# Side-chain replacements in an antibody Fv against a BRD2 bromodomain

The target was a bromodomain of human bromodomain-containing protein 2 (BRD2).

Target sequence: RVTNQLQYLHKVVMKALWKHQFAWPFRQPVDAVKLGLPDYHKIIKQPMDMGTIKRRLENNYYWAASECMQDFNTMFTNCYIYNKPTDDIVLMAQTLEKIFLQKVASM

Starting Fv, numbered sequentially along each chain: VH: EVQLVQSGAEVKKPGASVKVSCKASGYTFDDYNIHWVRQAPGQGLEWIGGILIILDLAFYRRKFQGRVTMTADTSTSTVYMELSSLRSEDTAVYYCARLAFPRGPKSYWGQGTLVTVSS VL: DVQVTQSPSSLSASVGDRVTITCRSSESVKKFYGIYMFSWYLHKPGKAPQLLIYEDSKRGSGVPDRFSGSGSGTDFTLTISSLQPEDFATYYCQQGSLSASTFGQGTKVEIK

This is the structural model for those sequences.
């Protein structure tokens, strides 16, 4: 389904996050084998990434903006659960999340 | 075009403080972190610290902890580095930079600011 | 703090020579999403440092293909396959993160 809020999440929020210099680790699913993370899928039960969210937006997968926002929250929360608070990836996720929340506040 | 323009040279006495500015242009200021690197005469490059501007979160090399503060002013797109309790060994050229990590392919550096500490 | 030891401290070579500079990190450099965050810079007096190599092996913008990087674990190498007159400079490696970074102490390359 397409709504004004889902269009905003796609054309404004995702557009801004996707191009960010910290975005590249989040543009595709975590490949636990390639990255040498054998425990990743034991700890993270609902993997999520911006590539998946972007595809869902393009294919009108979401019924409401809240569904898309939950996927973003899942992606960020997975990062905070799996990694140490001082790891670069957590700092990058926190940066993207702040941008996400700032853009969503204008929705 | 990305530009980092730093404030001019400074001459300071031991025990004083110096505040160097770095004005950014040509990109979205909040989207990038800024690092500070110095080079003392006859010495190599030394990382001082960096600031994640949107988080207002700075990290410093241990030897500078307690003497350095990095801040950003988003309204002027300017980053500041203040170094206190200056010593003669703090004489150096100070650079602000957008480094290539976490991703390249290019780094951008200010022109450098000479800080001379002499009695 | 991570320490990075660069060798040699200086070298002299002729135009056309193959030059190799190494850096050793005091701790194994962890991969960040399959990538080592290890960079190489060229620095000439009076100029800002110039990025040569990022992500241990990728050439920076406009960098000639005679420059290459490689490495893993603690050991990282910059190679200049055929030294040119403009390659006279001091070279630095950098192990970087958002919260901490370390430069090697530098290698001065002098042309014979």
């Amino acid at each position: 389904r397409v709504t004004n809020q889902l269009q905003y999440l796609h054309k404004v929020v995702m557009k801004a996050l996707w191009k960010h210099q910290f975005a590249w680790p989040f543009r595709q699913p975590v490949d636990a084998v390639k990255l040498g993370l054998p425990d990743y899928h034991k700890i993270i039960k609902q993997p999520m990434d911006m590539g998946t969210i972007k595809r869902r937006l393009e294919n009108n997968y979401y019924w409401a903006a809240s569904e898309c926002m939950q996927d973003f929250n899942t992606m960020f929360t997975n990062c905070y659960i799996y990694n140490k608070p001082t790891d670069d990836i957590v700092l990058m996720a926190q940066t993207l999340e702040k941008i996400f929340l700032q853009k969503v506040a204008s929705m | 075009e990305v530009q980092l323009v730093q404030s001019g040279a400074e001459v300071k006495k031991p025990g004083a403080s110096v505040k160097v500015s770095c004005k950014a242009s040509g990109y979205t200021f909040d989207d990038y972190n800024i690092h500070w690197v110095r080079q003392a005469p006859g010495q190599g490059l030394e990382w001082i610290g960096g600031i994640l501007i949107i988080l207002d979160l700075a990290f410093y090399r241990r030897k500078f902890q307690g003497r350095v503060t990095m801040t950003a002013d988003t309204s002027t797109s300017t980053v500041y580095m203040e170094l206190s309790s200056l010593r003669s060994e703090d004489t150096a050229v100070y650079y602000c930079a957008r480094l290539a990590f976490p991703r390249g392919p290019k780094s951008y550096w200010g022109q450098g600011t000479l800080v001379t500490v002499s009695s | 703090d991570v320490q990075v030891t660069q060798s040699p401290s200086s070298l002299s070579a002729s135009v056309g020579d193959r030059v190799t500079i190494t850096c050793r990190s005091s701790e194994s450099v962890k991969k960040f999403y399959g990538i080592y965050m290890f960079s190489w810079y060229l620095h000439k007096p009076g100029k800002a440092p110039q990025l040569l190599i990022y992500e241990d092996s990728k050439r920076g913008s406009g960098v000639p293909d005679r420059f290459s990087g490689s490495g893993s674990g603690t050991d990282f190498t910059l190679t200049i396959s055929s030294l040119q007159p403009e390659d006279f400079a001091t070279y630095y490696c950098q192990q970087g993160s958002l919260s901490a970074s370390t430069f090697g102490q530098g290698t001065k390359v002098e042309i014979k």

All structures and effects on binding described here were computed from a model's assessment of the interface, and none was measured.

## CDR-L3 and CDR-H2 along the target helix

Variant 1 combined H:D31M with L:L98N and scored far below the starting design (H: and L: mark the heavy and light chains, and target residues have no prefix). H:M31 kept the aspartate's contacts with H20. In CDR-L3, L:L98 had rested against F22, D88, L91 and M92; asparagine added a hydrogen bond to D88 but gave up L91 and M92. H:L52 also lost F22 and L91. Reduced nonpolar packing was the likelier cause, although neither replacement was tested alone.

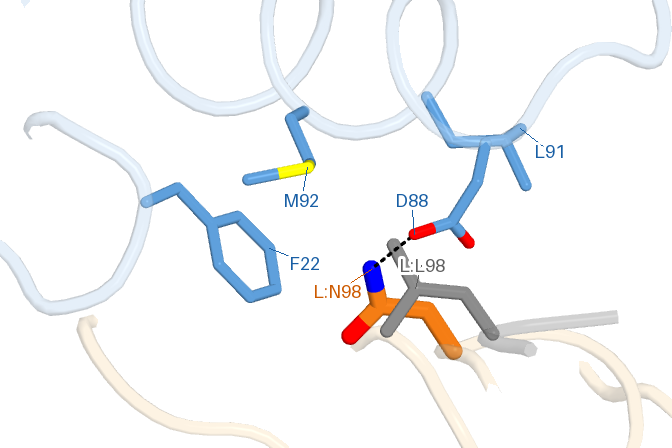
L:L98N beside F22, D88, L91 and M92, with the old side chain in gray, the new one in orange and target residues in blue. Throughout, dashed lines are the polar contacts of just the one model drawn; the text counts only contacts that most of the models share.

In variant 2, H:I54D, L:G34F and L:S97Q were predicted to diminish binding severely. H:I54 had lain against T95, K98 and I99, whereas L:G34 and L:S97 had only grazed L35 and D88, respectively. The model could not place this variant reliably, so no new contacts could be read. A carboxylate on a largely nonpolar patch and a bulky ring in place of glycine were both plausible liabilities.

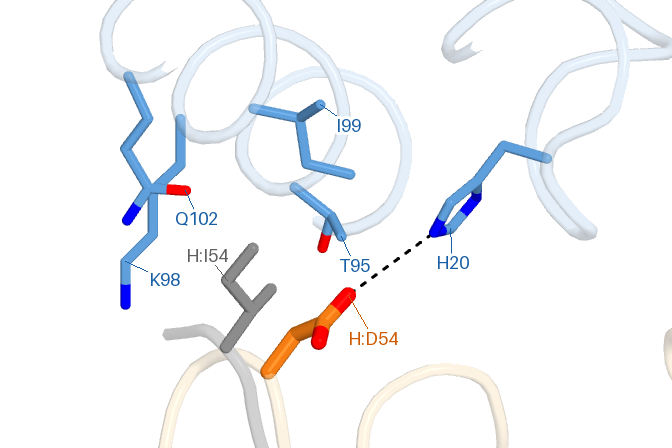
H:I54D with target residues H20, T95, K98, I99 and Q102.

Variant 3, carrying H:I54L, H:K106R and L:M37L, scored above the start and became the best design so far. H:L54 preserved the packing against T95, K98 and I99 and the backbone hydrogen bond to K98. H:106 had no stable target contact with either side chain, and L:37 traded a marginal contact with W24 for one with D88. Leucine may have fitted the helix surface better than the β-branched isoleucine, but the contacts did not explain the gain.

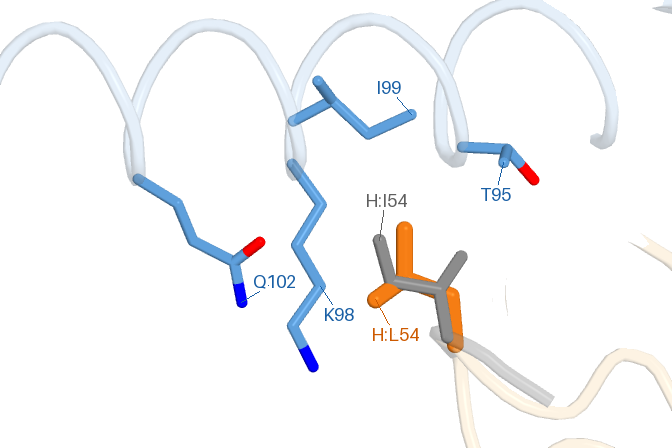
H:I54L next to T95, K98, I99 and Q102 of the target.

## The surfaces around W24 and L91

The pairing of L:Y33L and L:S99F in variant 4 was expected to hurt binding substantially. Leucine retained the tyrosine's contacts with W24, P25 and L35 but no longer reached I89. L:S99 had merely brushed T86, D88 and L91, while phenylalanine pressed against T86, D87 and L91. Meanwhile, H:L55 lost T95 and K98. The large ring may have gained its local contacts by shifting the Fv away from others farther along the helix.

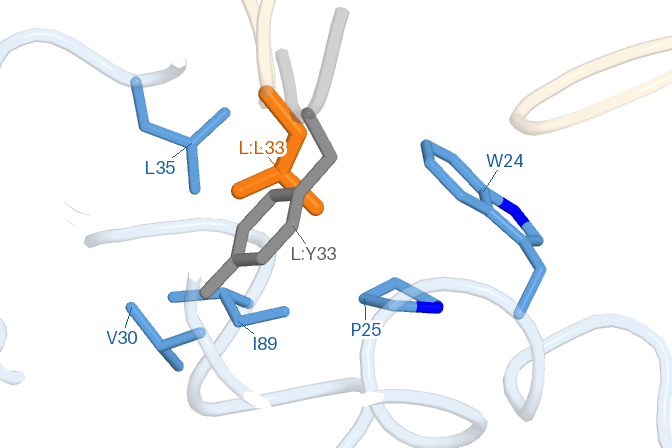
L:Y33L among target residues W24, P25, V30, L35 and I89.

Variant 5 introduced H:N33M and L:F32I, which together were predicted to be harmless but were not retained. H:33 lost a faint contact with Q21. In CDR-L1, isoleucine kept the phenylalanine's contacts with W24, D88 and M92 and exchanged I89 for P25. Elsewhere, a backbone hydrogen bond to Q21 passed from H:D31 to H:R103, and L:Y33 touched V30 instead of W24. An aromatic ring appeared dispensable at L:32.

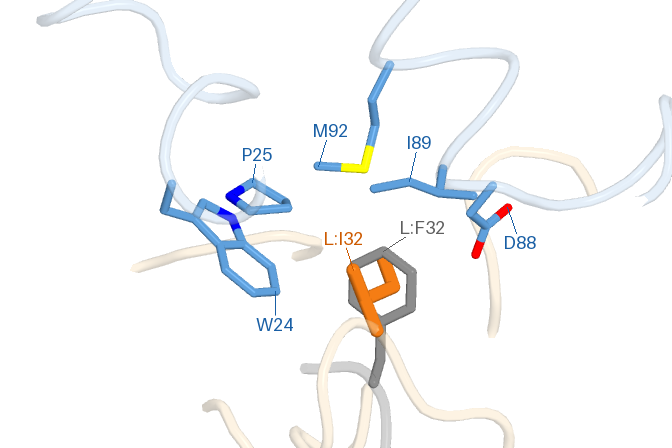
L:F32I with W24, P25, D88, I89 and M92 of the target.

With H:N33H and H:F59I, variant 6 scored below the best design so far. H:33 stayed peripheral, near F22 instead of Q21. The ring of H:F59 had rested on L91, which the shorter isoleucine scarcely reached. H:D31 also lost its hold on H20, and H:R103 moved from W24 to Q21, close to the like charge of R27. Either the thinner packing or that repulsion could have contributed.

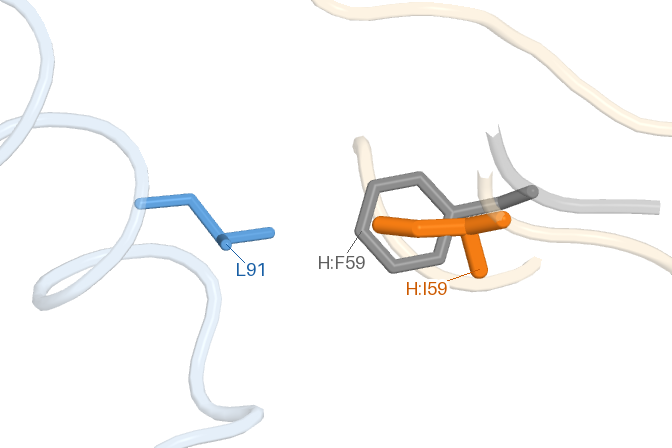
H:F59I beside target residue L91.

H:L54I, H:A58T and L:F32I, combined in variant 7, were predicted to be harmful. Isoleucine at H:54 touched the same residues as leucine, H:58 remained off the interface, and L:I32 again exchanged I89 for P25. Both H:L52 and H:F59 lost L91, while CDR-H3 gained backbone hydrogen bonds to Q21. Because L:F32I had been tolerated in variant 5, the heavy-chain replacements were the more probable source of the decline.

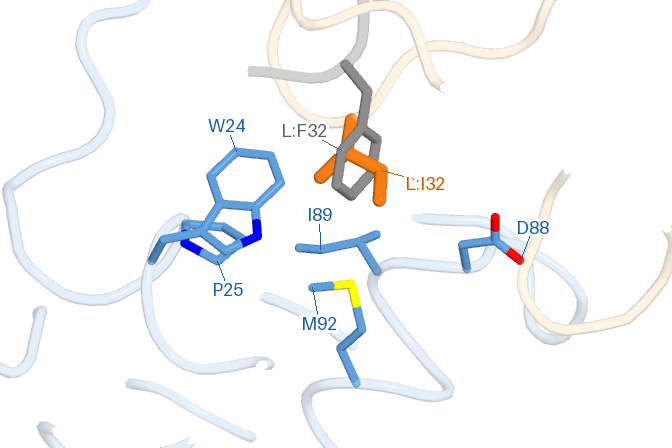
L:F32I amid target residues W24, P25, D88, I89 and M92.

## CDR-H2 and the stretch from Q94 to Q102

Variant 8 carried H:L55H and H:R103E and scored far below the best design so far. H:L55 had covered Q94, T95 and K98, and H:R103 had lain against W24. No dependable arrangement of the new complex emerged. Histidine is more polar than leucine, and glutamate lacks the long, cationic side chain that suits a tryptophan ring, so either site could have been disrupted.

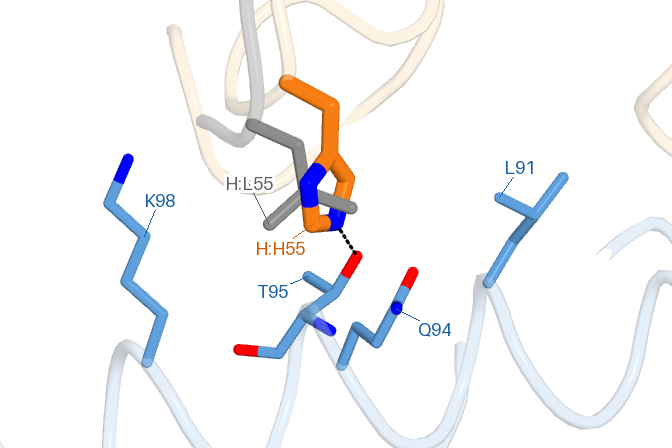
H:L55H with target residues L91, Q94, T95 and K98.

In variant 9, H:D31Y, H:L54R and L:S99K were expected to hurt binding greatly. H:Y31 kept the aspartate's contacts and added I99. H:R54 formed hydrogen bonds to Q102 and the K98 backbone but stopped packing against K98. Unlike the serine, L:K99 bonded to the T86 backbone and leaned on L91. However, H:L52 lost F22, and H:L55 moved from T95 and K98 toward L91. The added polar contacts apparently did not compensate for the disturbed leucine packing.

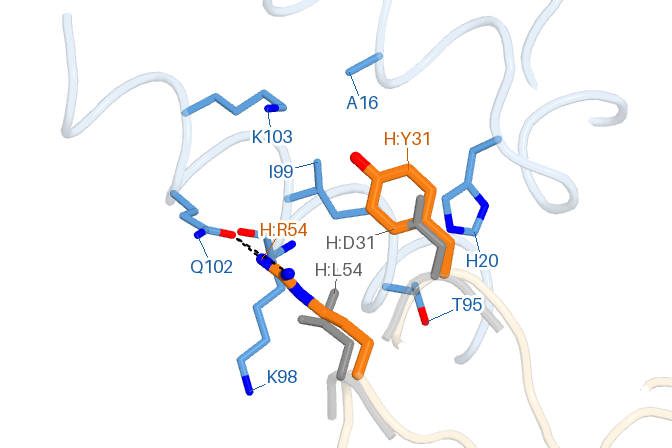
H:L54R and H:D31Y with target residues including H20, T95, K98, I99 and Q102.

Variant 10 brought together H:L52I, H:L55T and L:I35N, a set predicted to diminish binding. H:I52 kept F22 but lost L91, H:T55 kept T95 but lost Q94 and K98, and L:N35 no longer held W24. Packing of H:L54 against K98 also disappeared. Each replacement removed packing at its own site, and new polar contacts in CDR-H1, including a salt bridge from H:D31 to K19, seemed insufficient to offset this.

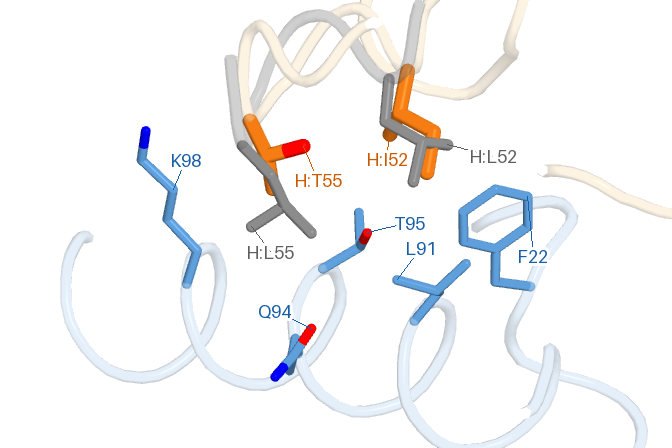
H:L55T and H:L52I alongside F22, L91, Q94, T95 and K98 of the target.

## CDR-L1, CDR-H3 and the interface rim

H:R103K, L:F32L and L:Y33R made up variant 11, which was predicted to boost binding and became the best design so far. Lysine stayed against W24, as arginine had. L:L32 retained W24, I89 and M92 but not D88. L:R33 matched the tyrosine's contacts with W24, P25, L35 and I89, showing how a long charged side chain can also supply packing. H:P102 gained a backbone hydrogen bond to W24. The fit around that tryptophan may have improved, but no single replacement could be credited.

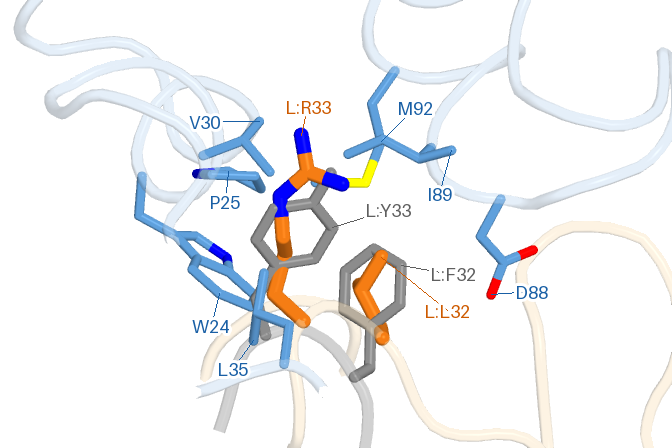
L:Y33R and L:F32L with target residues W24, P25, V30, L35, D88, I89 and M92.

Variant 12, with H:D30T, H:L57K and L:D56A, scored level with the best design so far and was set aside. Neither H:30 nor L:56 engaged the target consistently before or after replacement. H:K57 settled against L91, which leucine had only skimmed. These outlying positions appeared tolerant, even though every replacement made the Fv more positive.

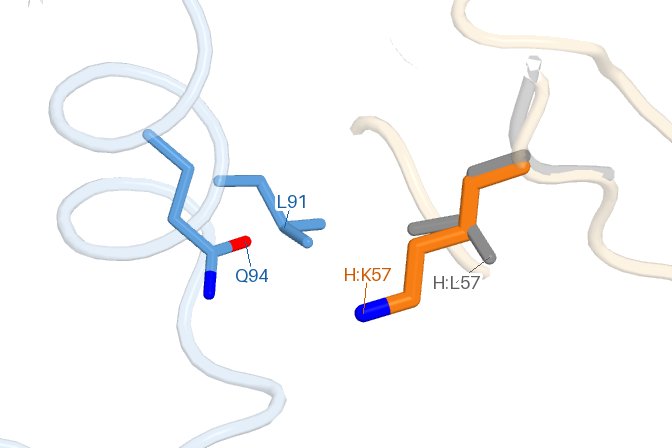
H:L57K near L91 and Q94 of the target.

In variant 13, H:G104Q and L:D56A were expected to help slightly, and both were carried forward. Glutamine made a glancing contact with Q21 that glycine had lacked, while L:56 remained uninvolved. CDR-H3 rearranged: H:F101 took over F22 and M92 from H:P102, which now packed against W24 instead of hydrogen bonding to it. Since L:D56A had also appeared in the neutral variant 12, a change in loop shape on losing glycine was a reasonable but unproven explanation.

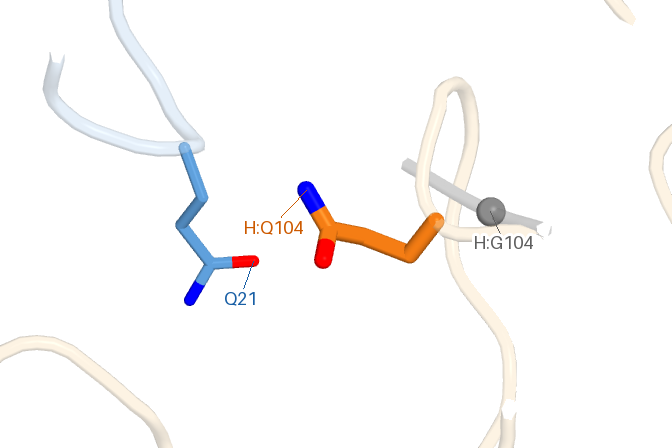
H:G104Q beside target residue Q21.

Variant 14 combined H:D30T, H:L57K and L:R33Y and was predicted to leave binding about unchanged, so it was not adopted. In the best design so far, L:R33 had acquired a hydrogen bond to the P25 backbone. Tyrosine lost this bond but kept the packing against W24, P25, L35 and I89. H:T30 stayed clear of the target, H:K57 remained marginal, and H:Q104 gained a hydrogen bond to Q21. Arginine therefore did not seem essential at L:33.

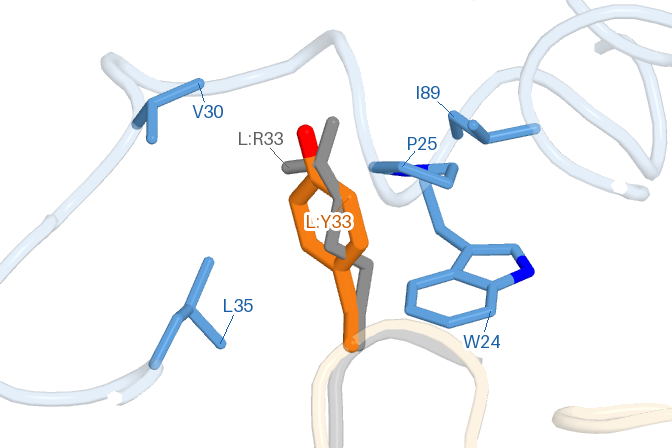
L:R33Y with target residues W24, P25, V30, L35 and I89.

The replacements H:L57I, H:Q104T and L:R33L in variant 15 were predicted to be harmless, with no gain to carry forward. H:I57 lost a faint contact with L91, and H:T104 grazed Q21 as glutamine had. L:L33 held W24, P25 and L35 without the I89 contact or the bond to P25. Tolerance of leucine here suggested that L:S99F had been the main liability in variant 4, although the backgrounds differed.

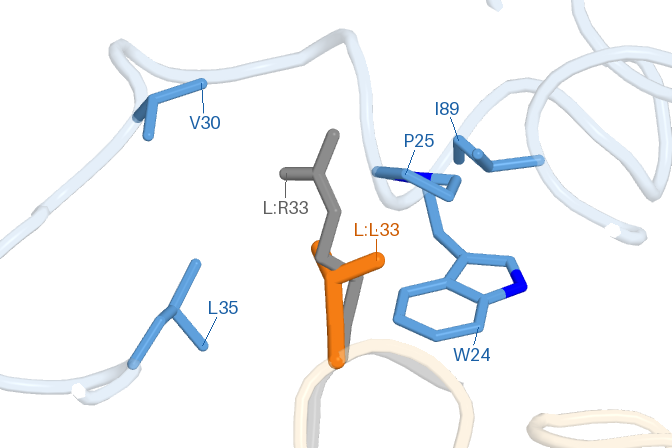
L:R33L next to W24, P25, V30, L35 and I89 of the target.

## CDR-H3 and the light-chain loops near F22 and D88

Variant 16 contained H:P102L, H:Q104M and L:S99T and scored below the best design so far. Each new residue kept its predecessor's contacts: H:L102 rested on W24, H:M104 skimmed Q21, and L:T99 lay just within reach of T86, D88 and L91. The losses were indirect, as H:L52 left F22 and L:L32 left W24 and D88. Removing proline may have loosened CDR-H3, but the local contacts did not identify a cause.

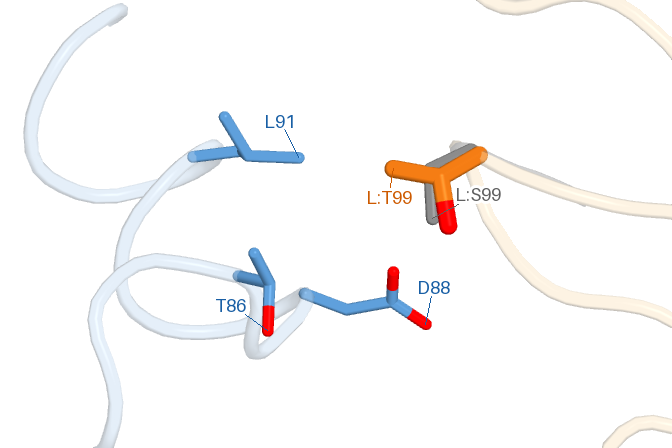
L:S99T with target residues T86, D88 and L91.

With H:A100T, L:R33Q and L:A100S, variant 17 scored about the same as the best design so far, which was kept. Neither alanine nor its replacement made a lasting target contact. Glutamine at L:33 preserved packing against W24, P25 and L35 while losing I89 and the bond to P25, further evidence of a permissive position. H:L52 lost F22 here too, so that loss alone was unlikely to explain the declines in other variants.

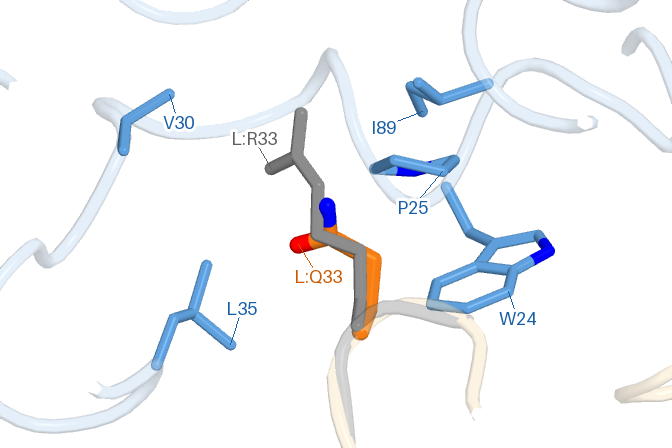
L:R33Q among target residues W24, P25, V30, L35 and I89.

In variant 18, H:F101S, L:L32Y and L:L98K were predicted to be very harmful. Serine gave up the phenylalanine's contacts with F22 and M92 and only approached Q21. L:Y32 retained D88 but lost W24, I89 and M92. L:K98 exchanged L91 for M92 and formed a salt bridge to D88, while L:K30 formed another to D87. Pairing with these acidic residues apparently could not replace the lost hydrophobic packing.

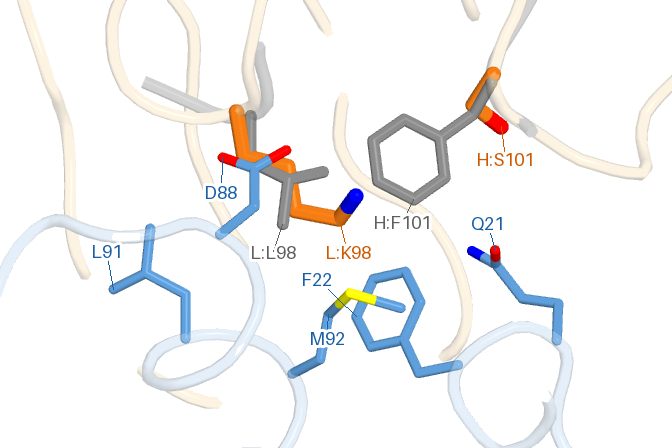
L:L98K and H:F101S with Q21, F22, D88, L91 and M92 of the target.

## The complete interface

Variant 13 was the best design overall and scored far above the start. It carried H:I54L, H:R103K, H:G104Q, H:K106R, L:F32L, L:Y33R, L:M37L and L:D56A, and its interface was modelled with confidence.

Final Fv: VH: EVQLVQSGAEVKKPGASVKVSCKASGYTFDDYNIHWVRQAPGQGLEWIGGILILLDLAFYRRKFQGRVTMTADTSTSTVYMELSSLRSEDTAVYYCARLAFPKQPRSYWGQGTLVTVSS VL: DVQVTQSPSSLSASVGDRVTITCRSSESVKKLRGIYLFSWYLHKPGKAPQLLIYEASKRGSGVPDRFSGSGSGTDFTLTISSLQPEDFATYYCQQGSLSASTFGQGTKVEIK

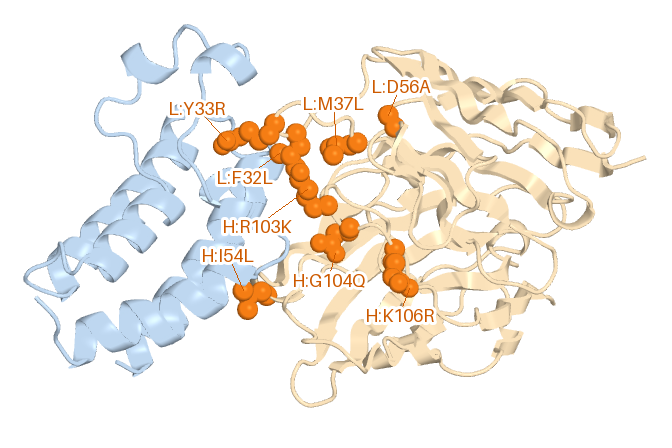
The whole final complex, with the target in pale blue, the binder in pale orange and side chains that differ from the start as orange spheres.

The predictions favored continuous nonpolar coverage of F22 and the helical face from L91 to I99. Leucines at H:52, H:54, H:55 and L:98 and phenylalanines at H:59 and H:101 supplied it, supported by backbone hydrogen bonds from H:54 to K98 and from L:98 to D88. At the edge, H:D31 and H:Y32 met H20 and Q21.

Around W24, the favored arrangement had proline at H:102, a long cationic side chain at H:103, and hydrophobic residues at L:32 and L:35. L:33 accepted arginine, tyrosine, leucine or glutamine, all of which reached W24, P25 and L35. The outlying positions H:30, H:57 and L:56 appeared to have little influence.

Because replacements were made in groups, these preferences remained inferences. The predictions argued against polar or charged residues in place of the helix-facing leucines, smaller side chains at H:59 or H:101, and bulky ones at L:99. Above all, they disfavored gaining hydrogen bonds or salt bridges at the expense of hydrophobic packing.